Biochemist: A tryptophan sits on a helix in our site on the acyl-homoserine-lactone synthase from Magnetospirillum, and a 74-residue minibinder is modelled against it.

The target sequence is: MIDCFTYETAHLFGDALASQFRLRHKVFVEKQQWGVPNWRGMEYDQYDTPAAVYCVWRDDDAVVRGVARLAPTTIPYMIKDLWPELVTNGELPACPDIWESTRLGIDHDLPKPLRRRILSELILAYMEASLRHQVKGLIGIGYEWCWEHSFNRQGWPVRRLGPNKEIDGLSSYVGLLPVSHAHLHSLRAATGIHSPVLRTAEDILYQGVAAE

The starting binder is: MKMTPEQKKPYLFYLMARLQYAIENGGAGSPEAKKLKRQVMKLFDELMMEIDDDDEVDDLRDLFWDFLRYFARR

In silico complex, binder last:
Amino acid sequence: MIDCFTYETAHLFGDALASQFRLRHKVFVEKQQWGVPNWRGMEYDQYDTPAAVYCVWRDDDAVVRGVARLAPTTIPYMIKDLWPELVTNGELPACPDIWESTRLGIDHDLPKPLRRRILSELILAYMEASLRHQVKGLIGIGYEWCWEHSFNRQGWPVRRLGPNKEIDGLSSYVGLLPVSHAHLHSLRAATGIHSPVLRTAEDILYQGVAAE
Amino acid sequence: MKMTPEQKKPYLFYLMARLQYAIENGGAGSPEAKKLKRQVMKLFDELMMEIDDDDEVDDLRDLFWDFLRYFARR
């Protein structure tokens, strides 16, 4: 189950907003050695705005162990600000139906089978959340092998938008993930997860009202 | 003549051992350590694209990140 929230709705998910900042520090700062802003064991940047949508997987102790961040391209976003030259197959998007995906991370201390299940749930959550926001494509920058293993081989083919560049010493490129009900169907078949994975603030509030 | 994935994996471990020695003797900022790091990163990128087995992919990724994390403090 993937909890989906913004700054506006984060209060319905306990400590999940802070917990995902701590997971990002563990994965991107400590493990992957990214030179990004961080403070007291939390990683956050200028793209953590009220418009950001967070998808998180929480363990039985409500600790975030998997995270992804989505944000509209109608506001400043990482690729446009930092790597505009890496989009050469078309224009940099600035439209409501293309969002940017960033900060896909899973706790490396979890067992491999659980990490694979969390990855499957997070990429399904990307698709489900995108469809709910009427998004037709997710743009992102990532390591070439990460695109291959986390998306292509999972049944969600990425379209390359430009050349490779070394980022932190590893070959990276900007990709576009197509979003549609047909791709959702293919991804459910490939992952074996046939039920919705996403839980939103609306889902919690509706259940709370009905609980009388 | 290109190396196979089976040849690339031992060669990656060899380069990682050389990088460890270079960092321990000259520091992470030394010319030799920087050169070896570029070679290690390039070979890791190549190998990760060529491995088919999910367990092997996960094992190599875990080992690689543990290696880089160990030397980040040096």
């Amino acid at each position: 189950m993937i909890d989906c929230f913004t700054y506006e709705t984060a209060h319905l998910f306990g400590d999940a907003l802070a917990s995902q900042f701590r997971l990002r520090h563990k994965v991107f700062v400590e493990k992957q050695q990214w030179g990004v802003p961080n403070w007291r064991g939390m990683e956050y940047d200028q793209y953590d705005t009220p418009a950001a949508v967070y998808c998180v997987w929480r363990d039985d102790d409500a600790v975030v162990r998997g995270v992804a961040r989505l944000a509209p391209t109608t506001i400043p976003y990482m690729i446009k600000d930092l790597w505009p030259e890496l989009v050469t197959n078309g224009e940099l998007p600035a439209c409501p139906d293309i969002w940017e995906s960033t900060r896909l991370g899973i706790d490396h201390d979890l067992p491999k089978p659980l990490r694979r299940r969390i990855l499957s749930e997070l990429i399904l959550a990307y698709m489900e959340a995108s469809l709910r926001h009427q998004v037709k494509g997710l743009i992102g920058i990532g390591y070439e092998w990460c695109w291959e293993h986390s998306f292509n081989r999972q049944g969600w083919p990425v379209r390359r938008l430009g050349p490779n560049k070394e980022i932190d010493g590893l070959s990276s490129y900007v990709g576009l993930l197509p979003v549609s009900h047909a791709h959702l169907h293919s991804l459910r078949a490939a992952t074996g997860i046939h039920s919705p994975v996403l839980r939103t603030a609306e889902d919690i509030l509706y259940q709370g009202v009905a609980a009388e | 003549m290109k190396m196979t994935p089976e040849q690339k994996k031992p060669y990656l471990f060899y380069l990682m051992a050389r990088l460890q020695y270079a960092i321990e003797n000259g520091g992470a900022g030394s010319p030799e350590a920087k050169k070896l790091k570029r070679q290690v990163m390039k070979l890791f990128d190549e190998l990760m694209m060529e491995i088919d087995d999910d367990d092997e992919v996960d094992d190599l990724r875990d080992l690689f990140w543990d290696f880089l994390r160990y030397f980040a403090r040096r």

How do they meet?

Structural biologist: Every binding verdict here, like every structure, is computed rather than measured. That tryptophan is the target's W145, and the binder's second and third helices lie against it. They also reach the target's hydrophobic L170 and a basic patch made of K112, R115 and R116.

Biochemist: If F44->Y and D59->N were made in the binder, would binding suffer?

Structural biologist: Yes, predicted binding would suffer badly. On helix 2, Y44 touches the target's W145 and L170, as phenylalanine does. On helix 3, N59 has a hydrogen bond to the target's K112 in place of a salt bridge. Binder D45 also loses its hydrogen bond to W145, while binder D52 gains a salt bridge with target R153. The added hydroxyl or the missing charge could be responsible.

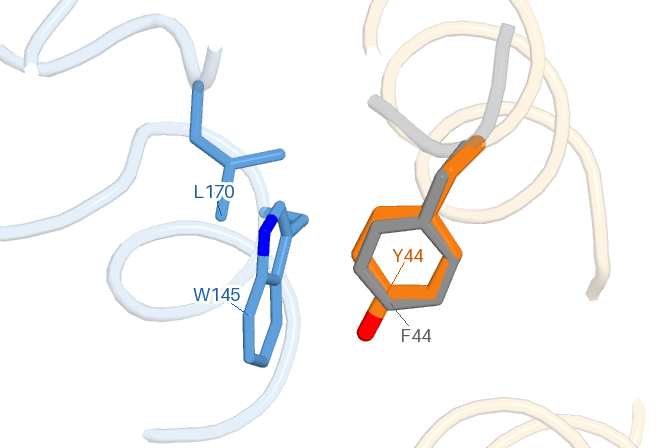
F44->Y beside target W145 and L170, with the old side chain gray, the new one orange and target residues blue. These views use one predicted model apiece and draw its polar contacts as dashes; the text counts only contacts that most of the models share.

Biochemist: Is the variant with F44->V and A72->L a poorer binder than the starting design?

Structural biologist: Yes, it is predicted to be much poorer. Originally, F44 rests against the target's W145 and L170, and A72 against its Q33. The variant cannot be placed reliably, so its contacts are unknown. Valine may be too short to replace the ring, or leucine too bulky to replace alanine.

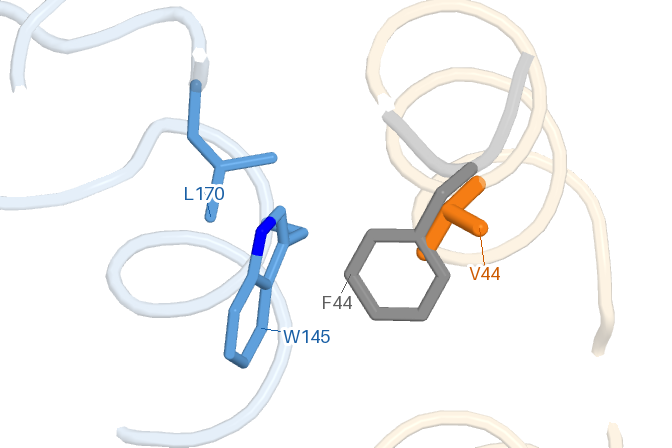
F44->V near target W145 and L170, with the variant overlaid on the earlier design's pose.

Biochemist: Choose one label for D55->S with V57->I: beneficial, detrimental or neutral.

Structural biologist: Detrimental, and strongly so in the prediction. On helix 3, D55 forms salt bridges with the target's K112 and R116, while V57 touches its H149. No dependable arrangement emerges for the variant. Serine's lack of charge is a plausible cause, though isoleucine's extra bulk may contribute.

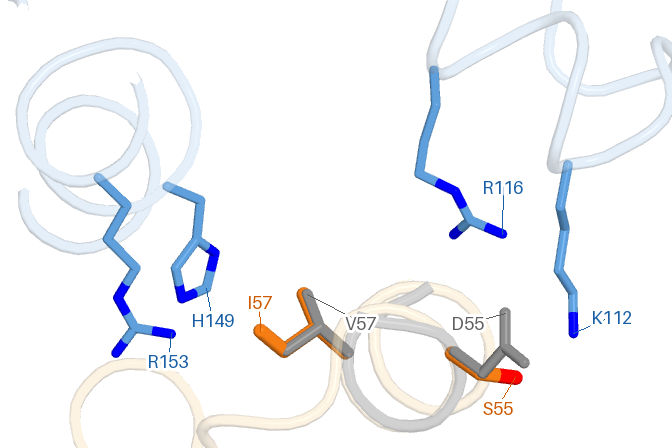
V57->I and D55->S with target K112, R116, H149 and R153.

Biochemist: Describe the change in predicted affinity from M49->W and W65->I.

Structural biologist: Predicted affinity falls steeply. M49 lies against the target's E144, W145 and E148, and W65 nestles among its K31, Q32, Y143, W145 and L170. How the variant sits is uncertain. Isoleucine probably cannot cover the surface that an indole ring does, and a rigid tryptophan may not fit where flexible methionine does.

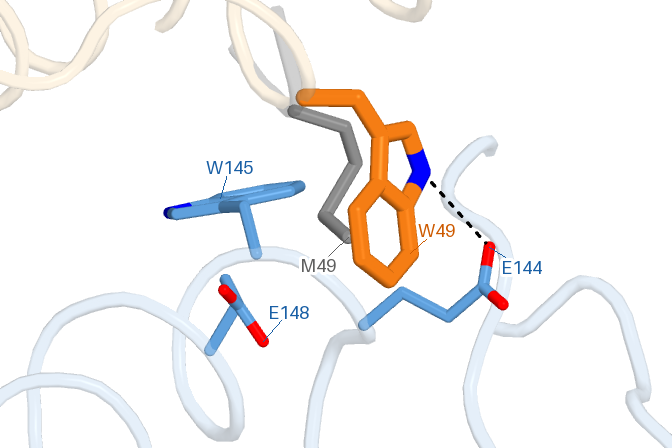
M49->W beside target E144, W145 and E148.

Biochemist: Do D59->V and A72->M do anything to binding at all?

Structural biologist: Yes, they greatly weaken predicted binding, leaving no trustworthy model of the complex. Valine cannot keep D59's salt bridge to the target's K112, and its branched side chain tends to suit helices poorly. Methionine adds bulk where A72 meets the target's Q33. This round cannot separate those effects.

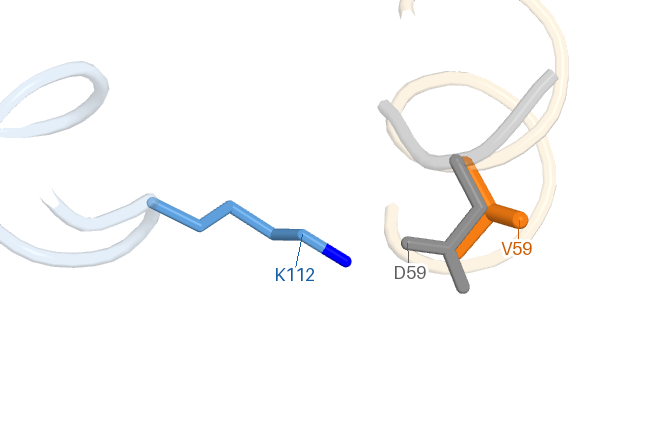
D59->V beside target K112.

Biochemist: Is the variant with M49->I and V57->N worth pursuing for binding?

Structural biologist: No, it is predicted to bind far worse, and its position on the target is unresolved. Isoleucine may lack M49's reach toward the target's E144, W145 and E148, while asparagine puts a polar amide where V57 meets its H149. The starting sequence remains the best design so far.

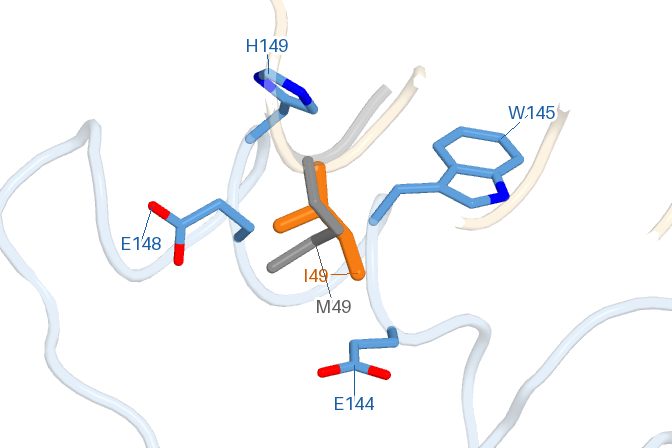
M49->I near target E144, W145, E148 and H149, with the variant overlaid on the earlier design's pose.

Biochemist: If D45->E and I51->L were made, would binding suffer?

Structural biologist: No, predicted binding would actually improve. E45 keeps aspartate's contact with target L170 and its hydrogen bond to the backbone of target S171. It gives up the hydrogen bond to W145 but now also rests against S171, while binder F44 loses touch with L170. In the binder's loop, either residue at 51 bonds to target R153 through its backbone. Glutamate's longer reach may help, though neither mutation is tested alone. Both carry forward.

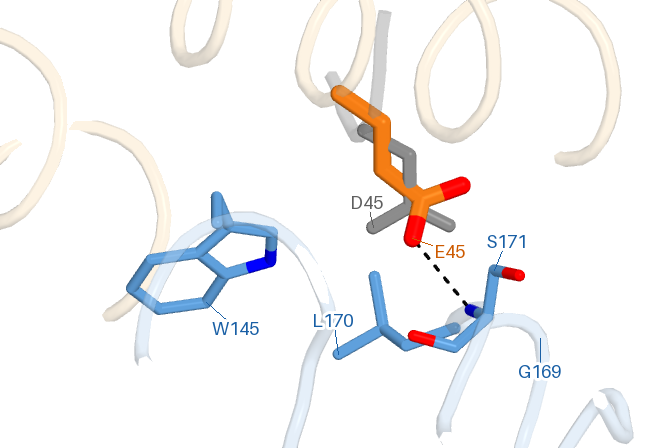
D45->E with target W145, G169, L170 and S171.

Biochemist: Is the variant with D58->E and R61->Y a poorer binder than the best design so far?

Structural biologist: Yes, a poorer one in the prediction. E58 retains the contact with target K112 and the salt bridge to R116, and adds packing against R116. Y61 still touches target W145, sheds arginine's closeness to the like-charged R115, and hydrogen-bonds to target Q32. Those changes look favorable, so the contacts do not explain the decline.

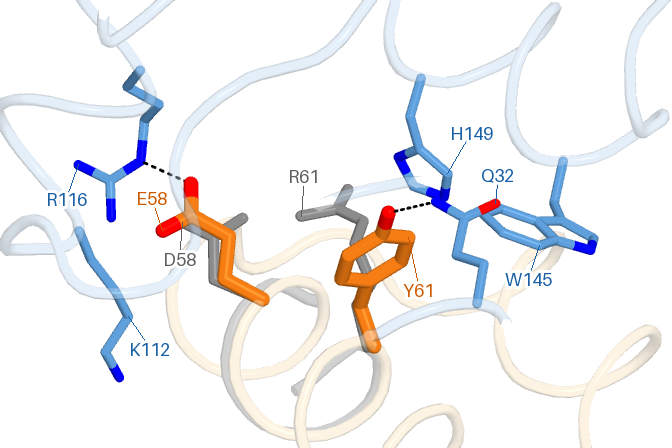
D58->E and R61->Y with target Q32, K112, R116, W145 and H149.

Biochemist: Which label fits D66->Y with R69->N: beneficial, detrimental or neutral?

Structural biologist: Detrimental, as modelled. Neither residue at binder position 66 has a consistent partner on the target. R69 lies against the target's K31 and Q33, whereas N69 touches K31 and hydrogen-bonds to its backbone and to Q33. The cause is unclear, but new hydrogen bonds evidently do not guarantee a gain.

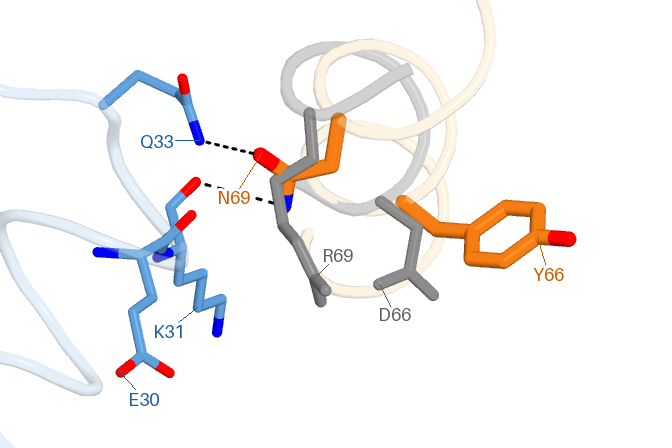
R69->N and D66->Y near target E30, K31 and Q33.

Biochemist: How does predicted affinity change with Y21->A and D58->L?

Structural biologist: Predicted affinity rises. L58 gives up the salt bridge to target R116 and lies against K112 and R115, whose long carbon stems can suit a hydrophobic neighbor. Binder D55 and D59 now pack against K112, F44 regains target L170, and R61 is no longer close to R115, though binder R69 leaves target K31. Position 21, on helix 1, has no consistent target contact either way. Leucine is therefore the likelier contributor, but an indirect effect of alanine is possible. Both are kept.

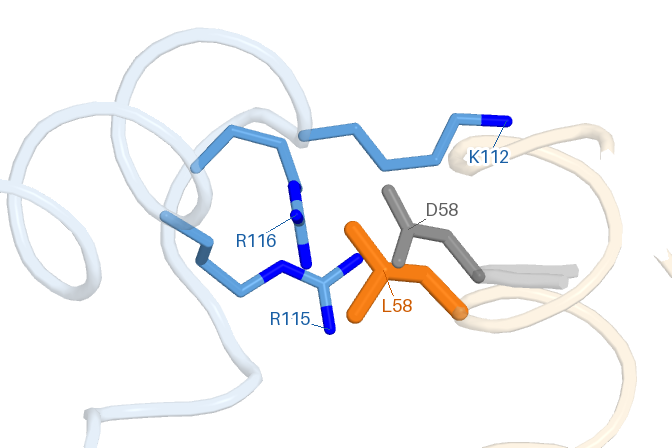
D58->L beside target K112, R115 and R116.

Biochemist: Do E45->M and M49->K affect binding at all?

Structural biologist: Yes, they weaken predicted binding severely, and the variant has no reliable placement. Methionine lacks the carboxylate that lets E45 accept a hydrogen bond near target S171. Lysine might seem suited to the target's E144 and E148, but it also brings a charge to where M49 covers W145. Either change could be costly.

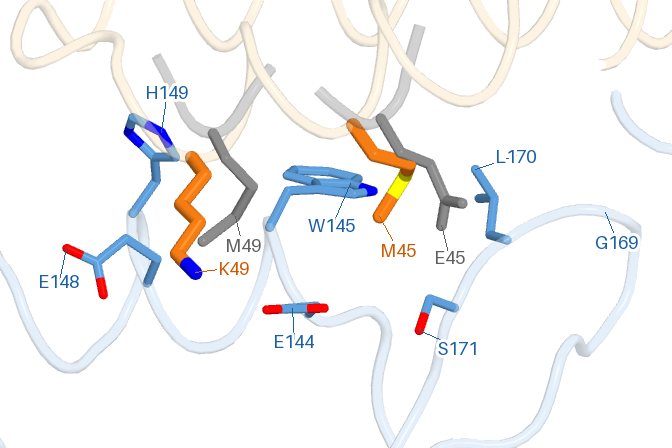
E45->M and M49->K with target E144, W145, E148, L170 and S171.

Biochemist: Is L51->H with D62->Y worth pursuing for binding?

Structural biologist: No, it is expected to bind much worse. In the best design so far, L51's backbone bonds to target R153 and D62 pairs with target R115. The variant's contacts cannot be read with confidence, but tyrosine cannot supply that salt bridge, and histidine might alter the loop.

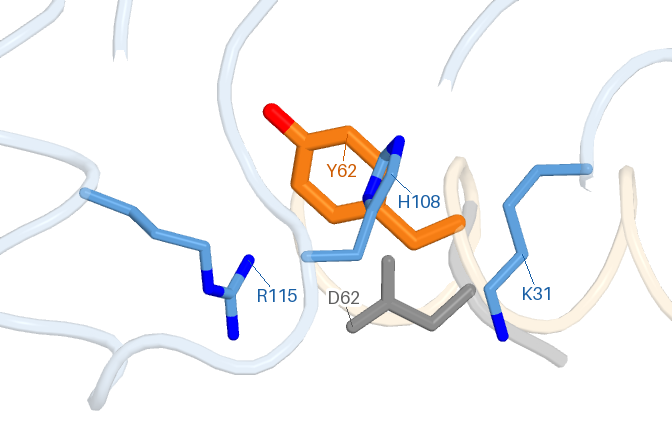
D62->Y near target K31, H108 and R115.

Biochemist: If E45->K and A72->G were made, would binding suffer?

Structural biologist: Yes, modelled binding would suffer greatly. K45 still touches target L170 and gains a salt bridge with target E166, but loses the bond to S171's backbone. Binder F44 comes away from both W145 and L170. G72 loses alanine's contact with target Q33 and may loosen its helix. The new charge pair apparently cannot repay those losses.

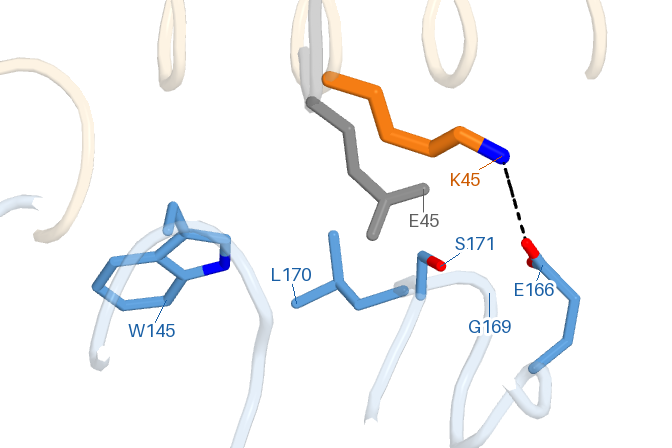
E45->K with target W145, E166, G169, L170 and S171.

Biochemist: Is the variant with M48->Q and W65->Y a poorer binder than the best design so far?

Structural biologist: Yes, far poorer by prediction, with no clear way of docking. M48 rests on target W145, and its backbone bonds to target H149. Glutamine is similar in length but polar, which may suit that ring less. Tyrosine remains aromatic, yet may be too small to span the target from K31 to L170 as W65 does.

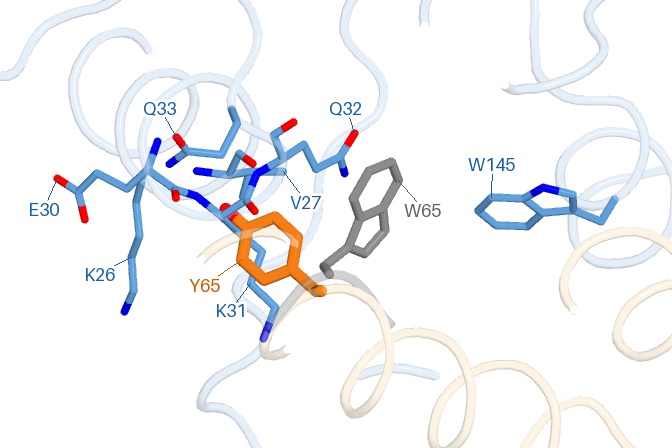
W65->Y near target K31, Q32, Q33 and W145, with the variant overlaid on the earlier design's pose.

Biochemist: Would you call M41->S with V57->N beneficial, detrimental or neutral?

Structural biologist: Detrimental, by a wide predicted margin. S41 keeps methionine's contacts with target G169 and L170 and adds a hydrogen bond to the backbone of D168. N57 still touches target H149 and now bonds to it too. The contacts alone do not explain the drop. Perhaps the bonds fail to offset reduced hydrophobic burial and the cost of stripping water from polar groups.

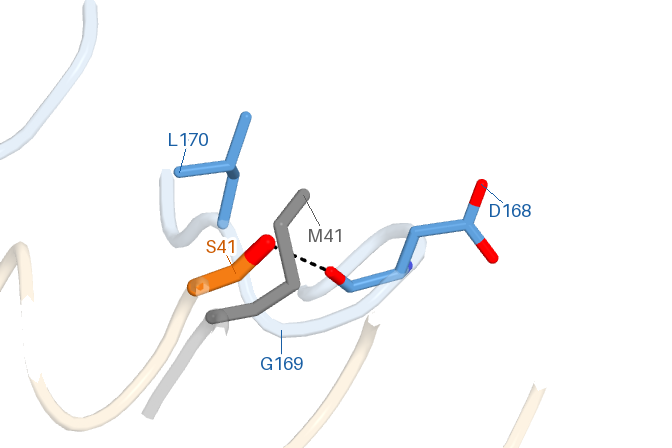
M41->S beside target D168, G169 and L170.

Biochemist: Describe what R61->H and F64->P do to predicted affinity.

Structural biologist: It falls sharply. H61 touches target W145 as arginine does, but P64 loses phenylalanine's contact with target L170. Along helix 3, binder D54, D62 and A72 also lose their respective contacts with target R116, R115 and Q33. Such widespread losses would fit proline distorting the helix, though histidine may share the blame.

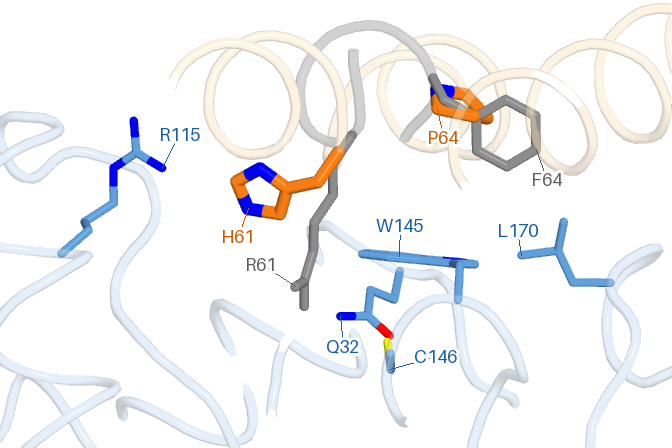
R61->H and F64->P with target Q32, R115, W145, C146 and L170.

Biochemist: Do D54->E and R61->E do anything to binding?

Structural biologist: Yes, they strengthen predicted binding. Beforehand, D54 lies against target R116 and R61 against target W145. Afterward, E54 only grazes the target's R116 and Q154, and E61 just brushes W145. Binder E45 gains contact with W145, while F44 loses L170. These contacts explain little, but a more negative helix 3 may better complement the basic patch. Both mutations carry forward.

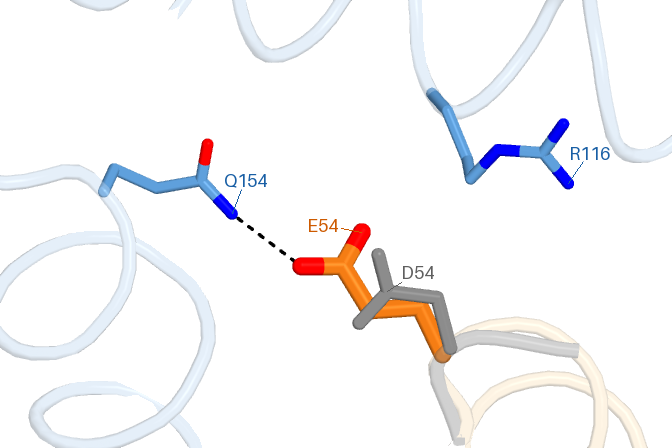
D54->E near target R116 and Q154.

Biochemist: Is the variant with F64->I and R69->Y worth pursuing for binding?

Structural biologist: No, it is predicted to bind worse. Y69 touches target Q33 as arginine does, but I64 loses the contact with target L170. Binder F44 regains L170, apparently without compensating. Isoleucine may lack the ring's reach, although removing arginine could also matter.

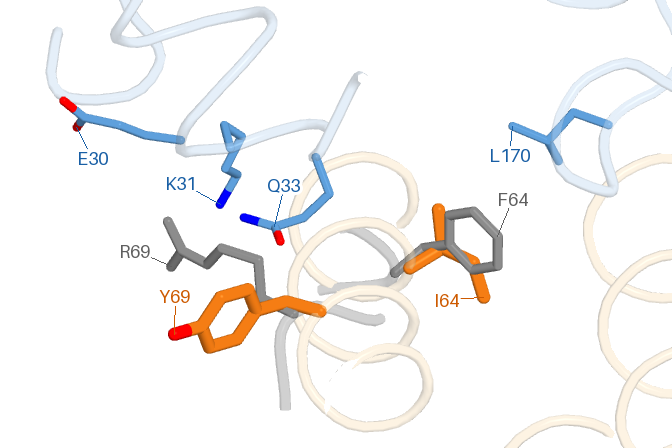
R69->Y and F64->I with target E30, K31, Q33 and L170.

Biochemist: Which design comes out best overall?

Structural biologist: The one carrying Y21->A, D45->E, I51->L, D54->E, D58->L and R61->E. It is predicted to bind far better than the start, with a confidently modelled interface.

Its sequence is: MKMTPEQKKPYLFYLMARLQAAIENGGAGSPEAKKLKRQVMKLFEELMMELDDEDEVLDLEDLFWDFLRYFARR

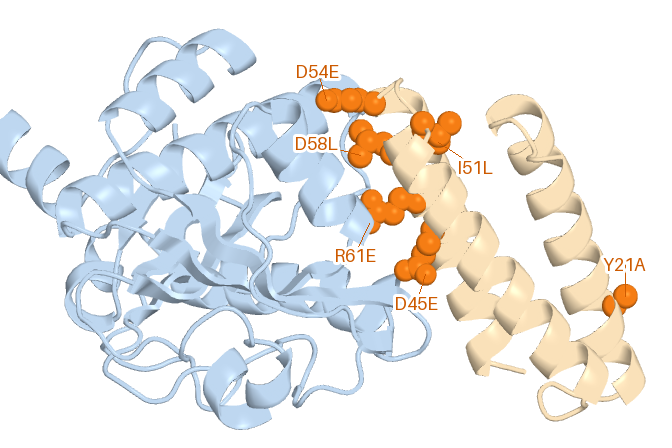
The whole final complex, with the target pale blue, the binder pale orange and side chains that differ from the start as orange spheres.

Biochemist: So what does this target want from a binder?

Structural biologist: The predictions favor large hydrophobic side chains around the target's W145 and L170. In the binder, F44, M48 and M49 cover W145, M41 and F64 meet L170, and W65 spans both, while V57 sits against target H149. They also favor an acid at binder position 45, bonding to the backbone of target S171, and a loop that presents L51's backbone and D52 to target R153.

Along helix 3, they favor acids at 55, 59 and 62 facing the target's R116, K112 and R115, with leucine at 58 against the stems of the basic side chains and glutamates at 54 and 61. They disfavor shrinking the aromatics, making the hydrophobic positions polar, removing the acids at 45, 55, 59 or 62, and putting proline in helix 3. Because the mutations come in pairs, each preference for a single position remains an inference.